Side-chain changes in a minibinder against a Legionellaceae molecular chaperone

The target was a molecular chaperone from Legionellaceae.

Target sequence: MGKDNLLIGMLIEETTTISFIEVCQKYHIPEELFIEMIEQGLFPDQPSDPEKIALGQKELRRLESAFRLHRDLGINLPGVALALDLLEKIDQMHHELEILRKHF

Starting binder sequence: MLEEMRRTLESMLEEVHRYLEKVRRFLKSNDDNSNALHLLEIRLDAIVEIIEEMLEEVEEEEEEREEEN

Structure prediction before any mutation:
Amino acid sequence: MGKDNLLIGMLIEETTTISFIEVCQKYHIPEELFIEMIEQGLFPDQPSDPEKIALGQKELRRLESAFRLHRDLGINLPGVALALDLLEKIDQMHHELEILRKHF
Amino acid sequence: MLEEMRRTLESMLEEVHRYLEKVRRFLKSNDDNSNALHLLEIRLDAIVEIIEEMLEEVEEEEEEREEEN
């Protein structure tokens, strides 16, 4: 364990978040794949510097969805980003349309 | 109320068309992703049909109000 690992552990305890290295180890994700996900804008609130990456619970669920779309369905990362945005928008639109239909 | 409903439906329709353009453009450039994103395109097309049906219902209600006046 180096100084970098100790610093990462301290950040987790302060923010209830998971570091880049811990995410890759826990979810068995290649580091280069996770870096590409950040570069494609899947985690826009995260910095590009791996040492500063800290994922909260909402971002962890998004990572799990992105990984499944990529590995299980064979979607490239630009397509994963588009698919996740569409799934959220489709759900939002269905909900709004149900509300509007009750006025008829 | 009807005018607010019409504005909301028209705004949603414009947004769906923007997403459809993104999906269709992406599919032209990335054949390997086609099946999963085609399913989402189909869902977006279904939303367009719902919005257009509701806009027709709004127009019918507006005509009924004109006849009362």
């Amino acid at each position: 364990m180096g100084k970098d690992n100790l610093l990462i552990g301290m950040l987790i305890e302060e923010t209830t978040t998971i570091s880049f290295i811990e995410v890759c180890q826990k979810y068995h994700i290649p580091e280069e794949l996770f870096i590409e996900m950040i570069e494609q804008g899947l985690f826009p609130d995260q910095p590009s510097d791996p040492e500063k990456i800290a994922l909260g619970q909402k971002e962890l669920r998004r990572l799990e969805s992105a990984f499944r779309l990529h590995r299980d369905l064979g979607i490239n990362l630009p397509g994963v980003a588009l698919a996740l945005d569409l799934l959220e928008k489709i759900d939002q639109m269905h909900h709004e349309l149900e509300i509007l239909r009750k006025h008829f | 109320m009807l005018e607010e409903m019409r504005r909301t439906l028209e705004s949603m329709l414009e947004e769906v068309h923007r997403y459809l353009e993104k999906v269709r453009r992406f599919l032209k450039s990335n054949d390997d992703n086609s099946n999963a994103l085609h399913l989402l395109e189909i869902r977006l097309d279904a939303i367009v049909e719902i919005i257009e049906e509701m806009l027709e219902e709004v127009e019918e209600e507006e005509e009924e109000r004109e006849e009362e006046n």

All structures and outcomes were computed by a predictive model, and none was confirmed by experiment.

The first trial changed the binder from Y to F at position 19, A to P at 36 and I to F at 50. Y19 lay against target L86 and K89, while A36 and I50 only grazed the target. The set was predicted to weaken binding. F19 kept both contacts, but binder E15 lost its salt bridge to target K89. Proline may also have strained the second helix.

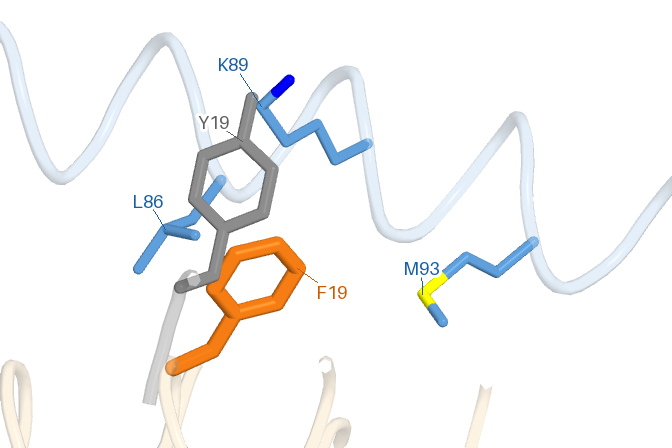
Y to F at position 19, with the old side chain gray, the new one orange and target L86, K89 and M93 blue. The close-ups each come from a single predicted structure, whose polar contacts are dashed; the text goes by what most predictions agree on, which may be fewer bonds.

Trial 2 changed V to K at position 16, K to R at 22 and L to Q at 44. V16 touched target M93, K22 brushed L82, and L44 met L86 and I90. By the model, binding became far less likely. No reliable complex emerged, perhaps because polar groups now faced a hydrophobic surface.

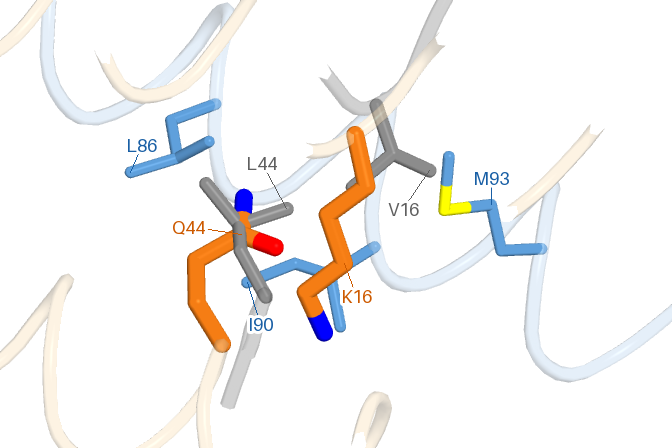
L to Q at position 44 and V to K at 16, with target L86, I90 and M93.

Trial 3 combined V to A at position 16, F to Q at 26 and N to D at 33. V16 contacted target M93, F26 covered P78, G79 and L82, and N33 hydrogen-bonded to N76. These changes were predicted to impair binding severely. The binder could not be placed with confidence, possibly for want of nonpolar bulk at 16 and 26.

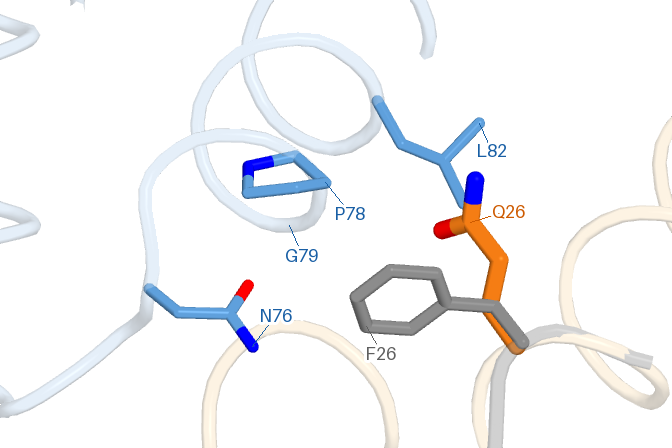
F to Q at position 26, overlaid on the parent's pose, with target N76, P78, G79 and L82.

In the second helix, trial 4 changed L to A at position 44, M to K at 54 and E to K at 57. L44 touched target L86 and I90, M54 met L100, R101 and F104, and E57 also reached F104. Binding was predicted to weaken greatly. The pose was uncertain, though lost packing and repulsion from target R101 were plausible causes.

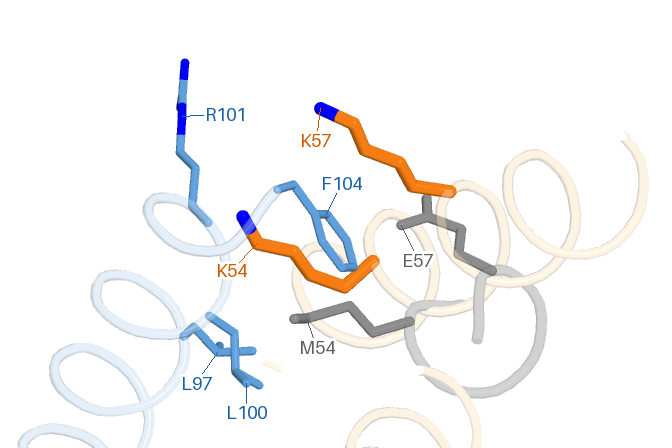
M to K at position 54 and E to K at 57, with target L97, L100, R101 and F104.

Trial 5 changed I to L at position 47, which rested on target I90, M93 and H94. Predicted binding was essentially unchanged, and the parent sequence stayed. Leucine kept all three contacts, suggesting that either shape fitted.

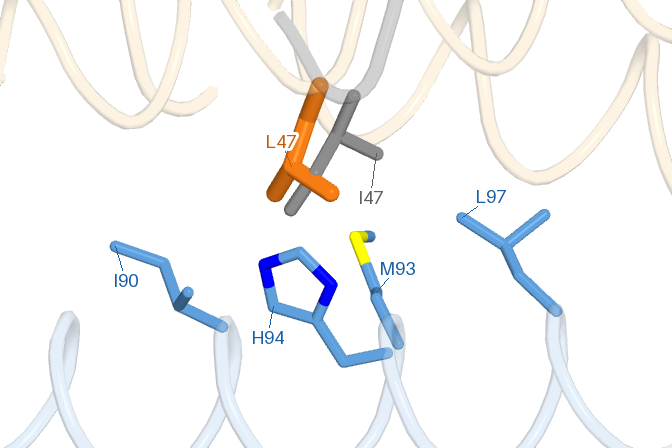
I to L at position 47, with target I90, M93, H94 and L97.

Trial 6 changed M to F at position 5, T to V at 8 and L to V at 9. All three first-helix residues touched target L100, and M5 also met H103 and F104. The variant was less likely to bind, by the model. F5 lost target H103 and V9 scarcely reached L100, so the helix probably fitted less closely.

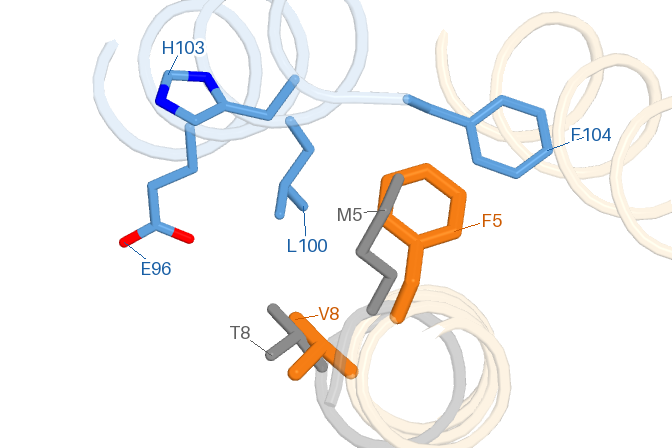
M to F at position 5 and T to V at 8, with target E96, L100, H103 and F104.

Trial 7 changed F to Y at position 26, where the ring covered target P78, G79 and L82. This was predicted to improve binding, and the variant became the parent sequence. Y26 kept those contacts and added packing and a hydrogen bond with target N76. Its hydroxyl apparently supplied a polar partner without sacrificing the ring.

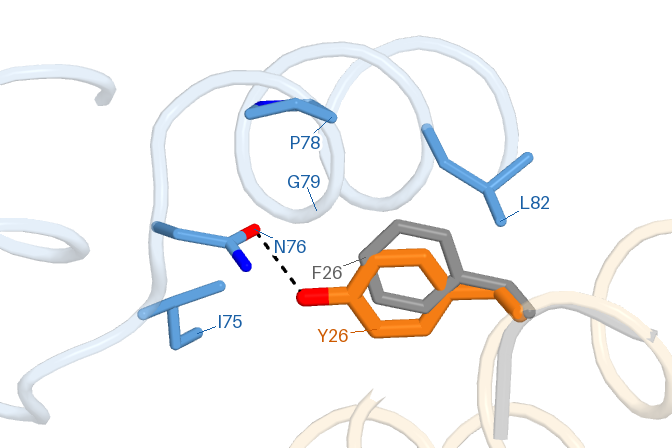
F to Y at position 26, with target N76, P78, G79 and L82.

Trial 8 changed Y to D at position 19, L to I at 40 and M to F at 54. On the target, Y19 touched L86 and K89, L40 met A83, L86 and L87, and M54 met L97, L100, R101 and F104. Together they were predicted to strengthen binding, and all three entered the parent sequence. D19 formed a salt bridge with target K89, I40 kept the same partners, and F54 kept all but L97. Charge pairing or aromatic packing could have helped, but neither was tested alone.

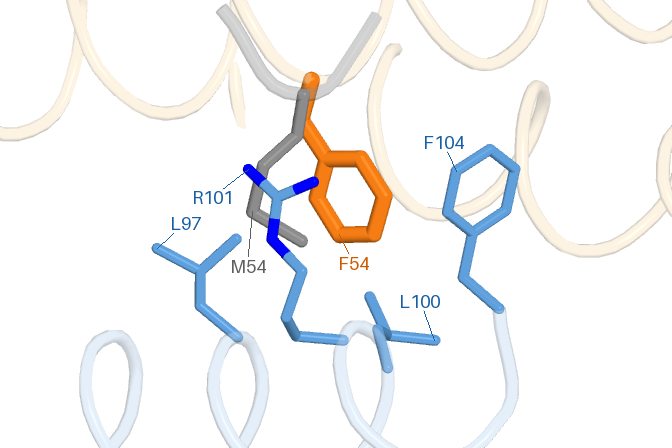
M to F at position 54, with target L97, L100, R101 and F104.

Trial 9 changed L to R at position 9, L to M at 44 and I to L at 51, which touched target L100, I90 and L97, respectively. The model made binding far less likely and gave no dependable pose. Arginine in a hydrophobic contact was one suspect, though the other changes could have contributed.

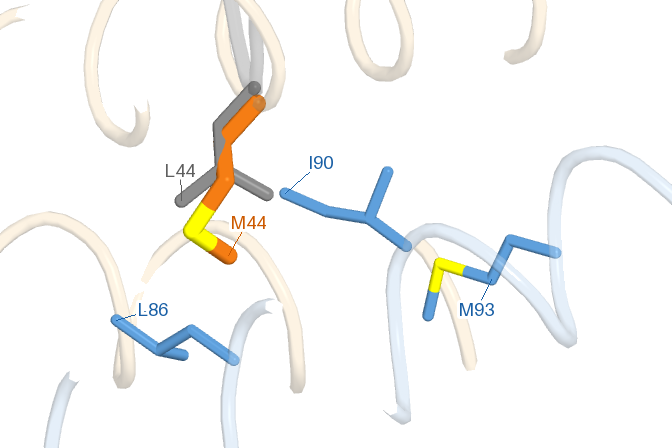
L to M at position 44, with target L86, I90 and M93.

Trial 10 changed T to R at position 8, which skimmed target E96 and L100. Binding was predicted to stay about the same, and the change was dropped. R8 gained a salt bridge to target E96, perhaps too exposed to water to add much.

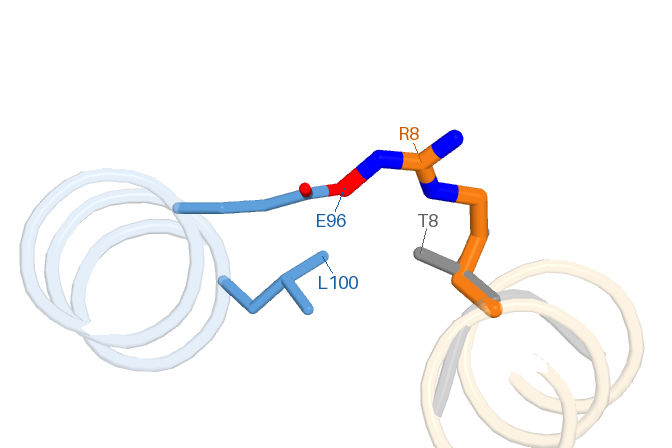
T to R at position 8, with target E96 and L100.

Trial 11 changed Y to E at position 26, N to T at 30 and F to Y at 54. Y26 and N30 hydrogen-bonded to target N76, Y26 also covered G79 and L82, and F54 met L100, R101 and F104. The combination was predicted to impair binding greatly. Both hydrogen bonds vanished, E26 hardly reached the target, and Y54 traded target L100 for L97. The loosened hold around N76 probably contributed.

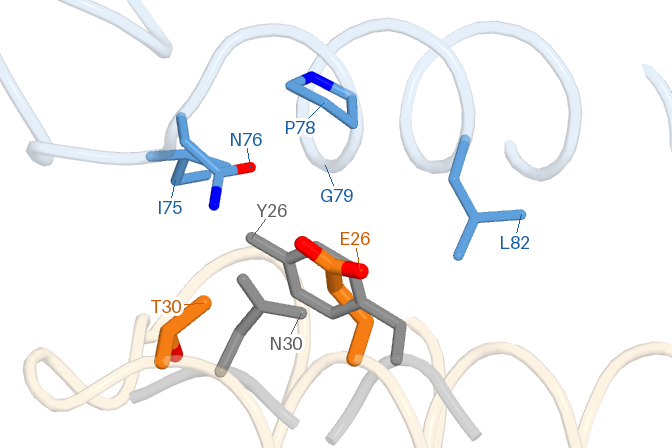
Y to E at position 26 and N to T at 30, with target N76, P78, G79 and L82.

Trial 12 changed E to D at position 15, N to I at 30 and E to R at 57. The glutamates formed salt bridges with target K89 and R101, respectively, and N30 hydrogen-bonded to N76. Binding was predicted to weaken. All three polar links disappeared, presumably because aspartate was too short, isoleucine lacked a polar group and arginine reversed the charge.

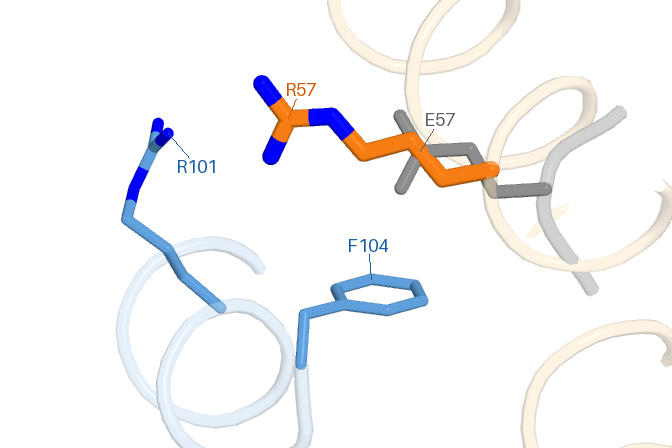
E to R at position 57, with target R101 and F104.

Trial 13 changed L to K at position 2, N to A at 30 and I to T at 51, whose target partners were F104, N76 and L97, respectively. By the model, this variant was less likely to bind. K2 still touched target F104, so the likelier causes were the lost hydrogen bond at 30 and the faint packing of T51.

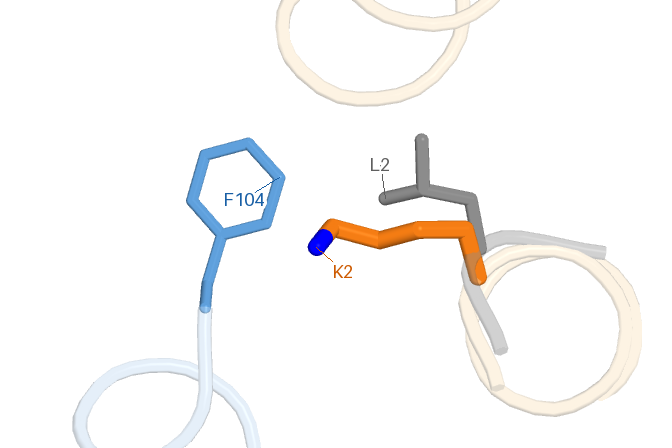
L to K at position 2, with target F104.

Trial 14 changed M to I at position 5, I to L at 47 and E to A at 67. M5 touched target L100, H103 and F104, I47 met I90, M93 and H94, and E67 had no lasting partner. Predicted binding hardly moved, and the parent sequence stayed. L47 kept its contacts while I5 retained only target F104, suggesting that methionine's longer reach was dispensable.

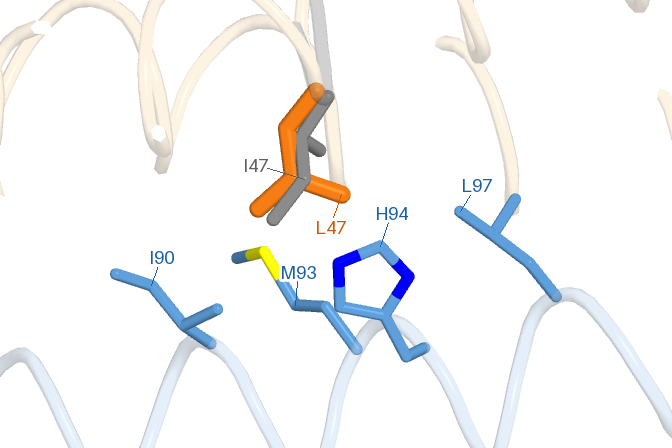
I to L at position 47, with target I90, M93, H94 and L97.

Trial 15 changed L to K at positions 2 and 37, and I to L at 47. L2 touched target F104, L37 met I75, L82 and A83, and I47 met I90, M93 and H94. The set was predicted to weaken binding sharply. K2 and L47 kept their partners, but K37 disengaged and Y26 lost its bond to target N76. Since L47 had been tolerated alone, charge at the hydrophobic position 37 seemed the likeliest cause.

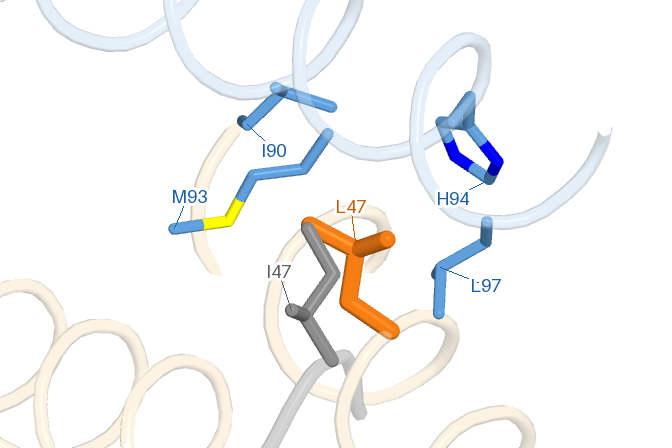
I to L at position 47, with target I90, M93, H94 and L97.

Trial 16 changed R to Q at position 43, which lay against target I90 and paired with D91. Binding was about as likely as before, by the model, and R43 was retained. Q43 kept the packing without the salt bridge, implying that the charge pair added little.

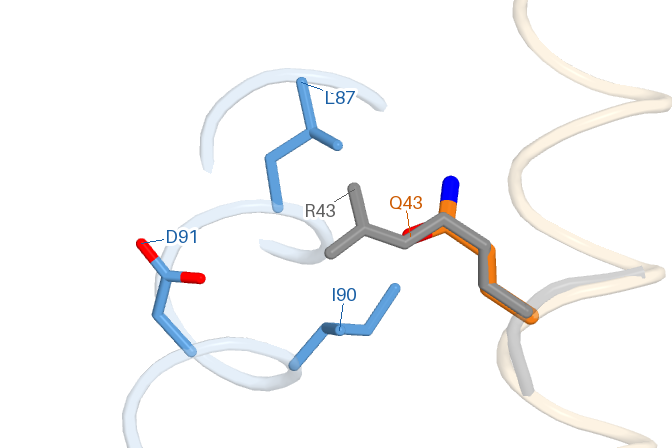
R to Q at position 43, with target L87, I90 and D91.

Trial 17 changed E to Q at position 15, V to I at 16 and Y to G at 26. E15 paired with target K89, V16 touched M93, and Y26 engaged N76, G79 and L82. The changes were predicted to impair binding severely. I16 kept its contact, but the salt bridge and all contacts at 26 were gone, probably explaining the decline.

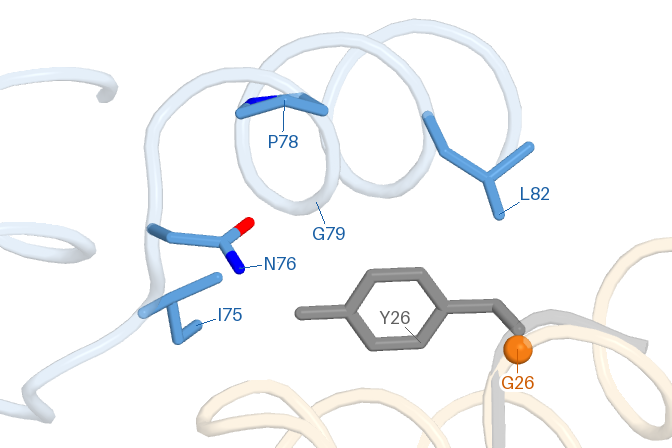
Y to G at position 26, with target N76, P78, G79 and L82.

The best design was that of trial 8, carrying Y to D at position 19, F to Y at 26, L to I at 40 and M to F at 54. By the model, it was far more likely to bind than the starting sequence, and its interface was confidently predicted.

Final binder sequence: MLEEMRRTLESMLEEVHRDLEKVRRYLKSNDDNSNALHLIEIRLDAIVEIIEEFLEEVEEEEEEREEEN

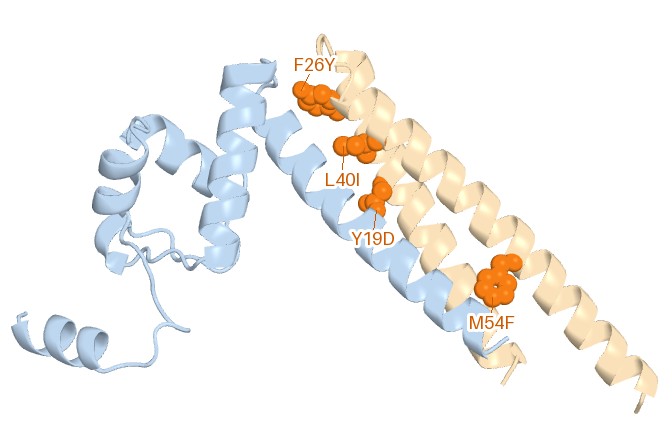
The final complex, with the target pale blue, the binder pale orange and the changed side chains as orange spheres.

Overall, the predictions favored two helices presenting hydrophobic side chains at binder positions 9, 12, 16, 37, 40, 44, 47, 51 and 54 to the target surface from L82 to F104. Near target N76 they favored tyrosine at 26, the only gain isolated by a single change, alongside asparagine at 30. Acidic residues at binder positions 15 and 19 complemented target K89, as glutamate at 57 did R101, while positions 5, 8, 43 and 47 allowed some variation. Although the evidence came from combined changes, the predictions argued against charged or polar residues in the hydrophobic face, loss of the ring at 26, and broken polar links to target N76, K89 and R101.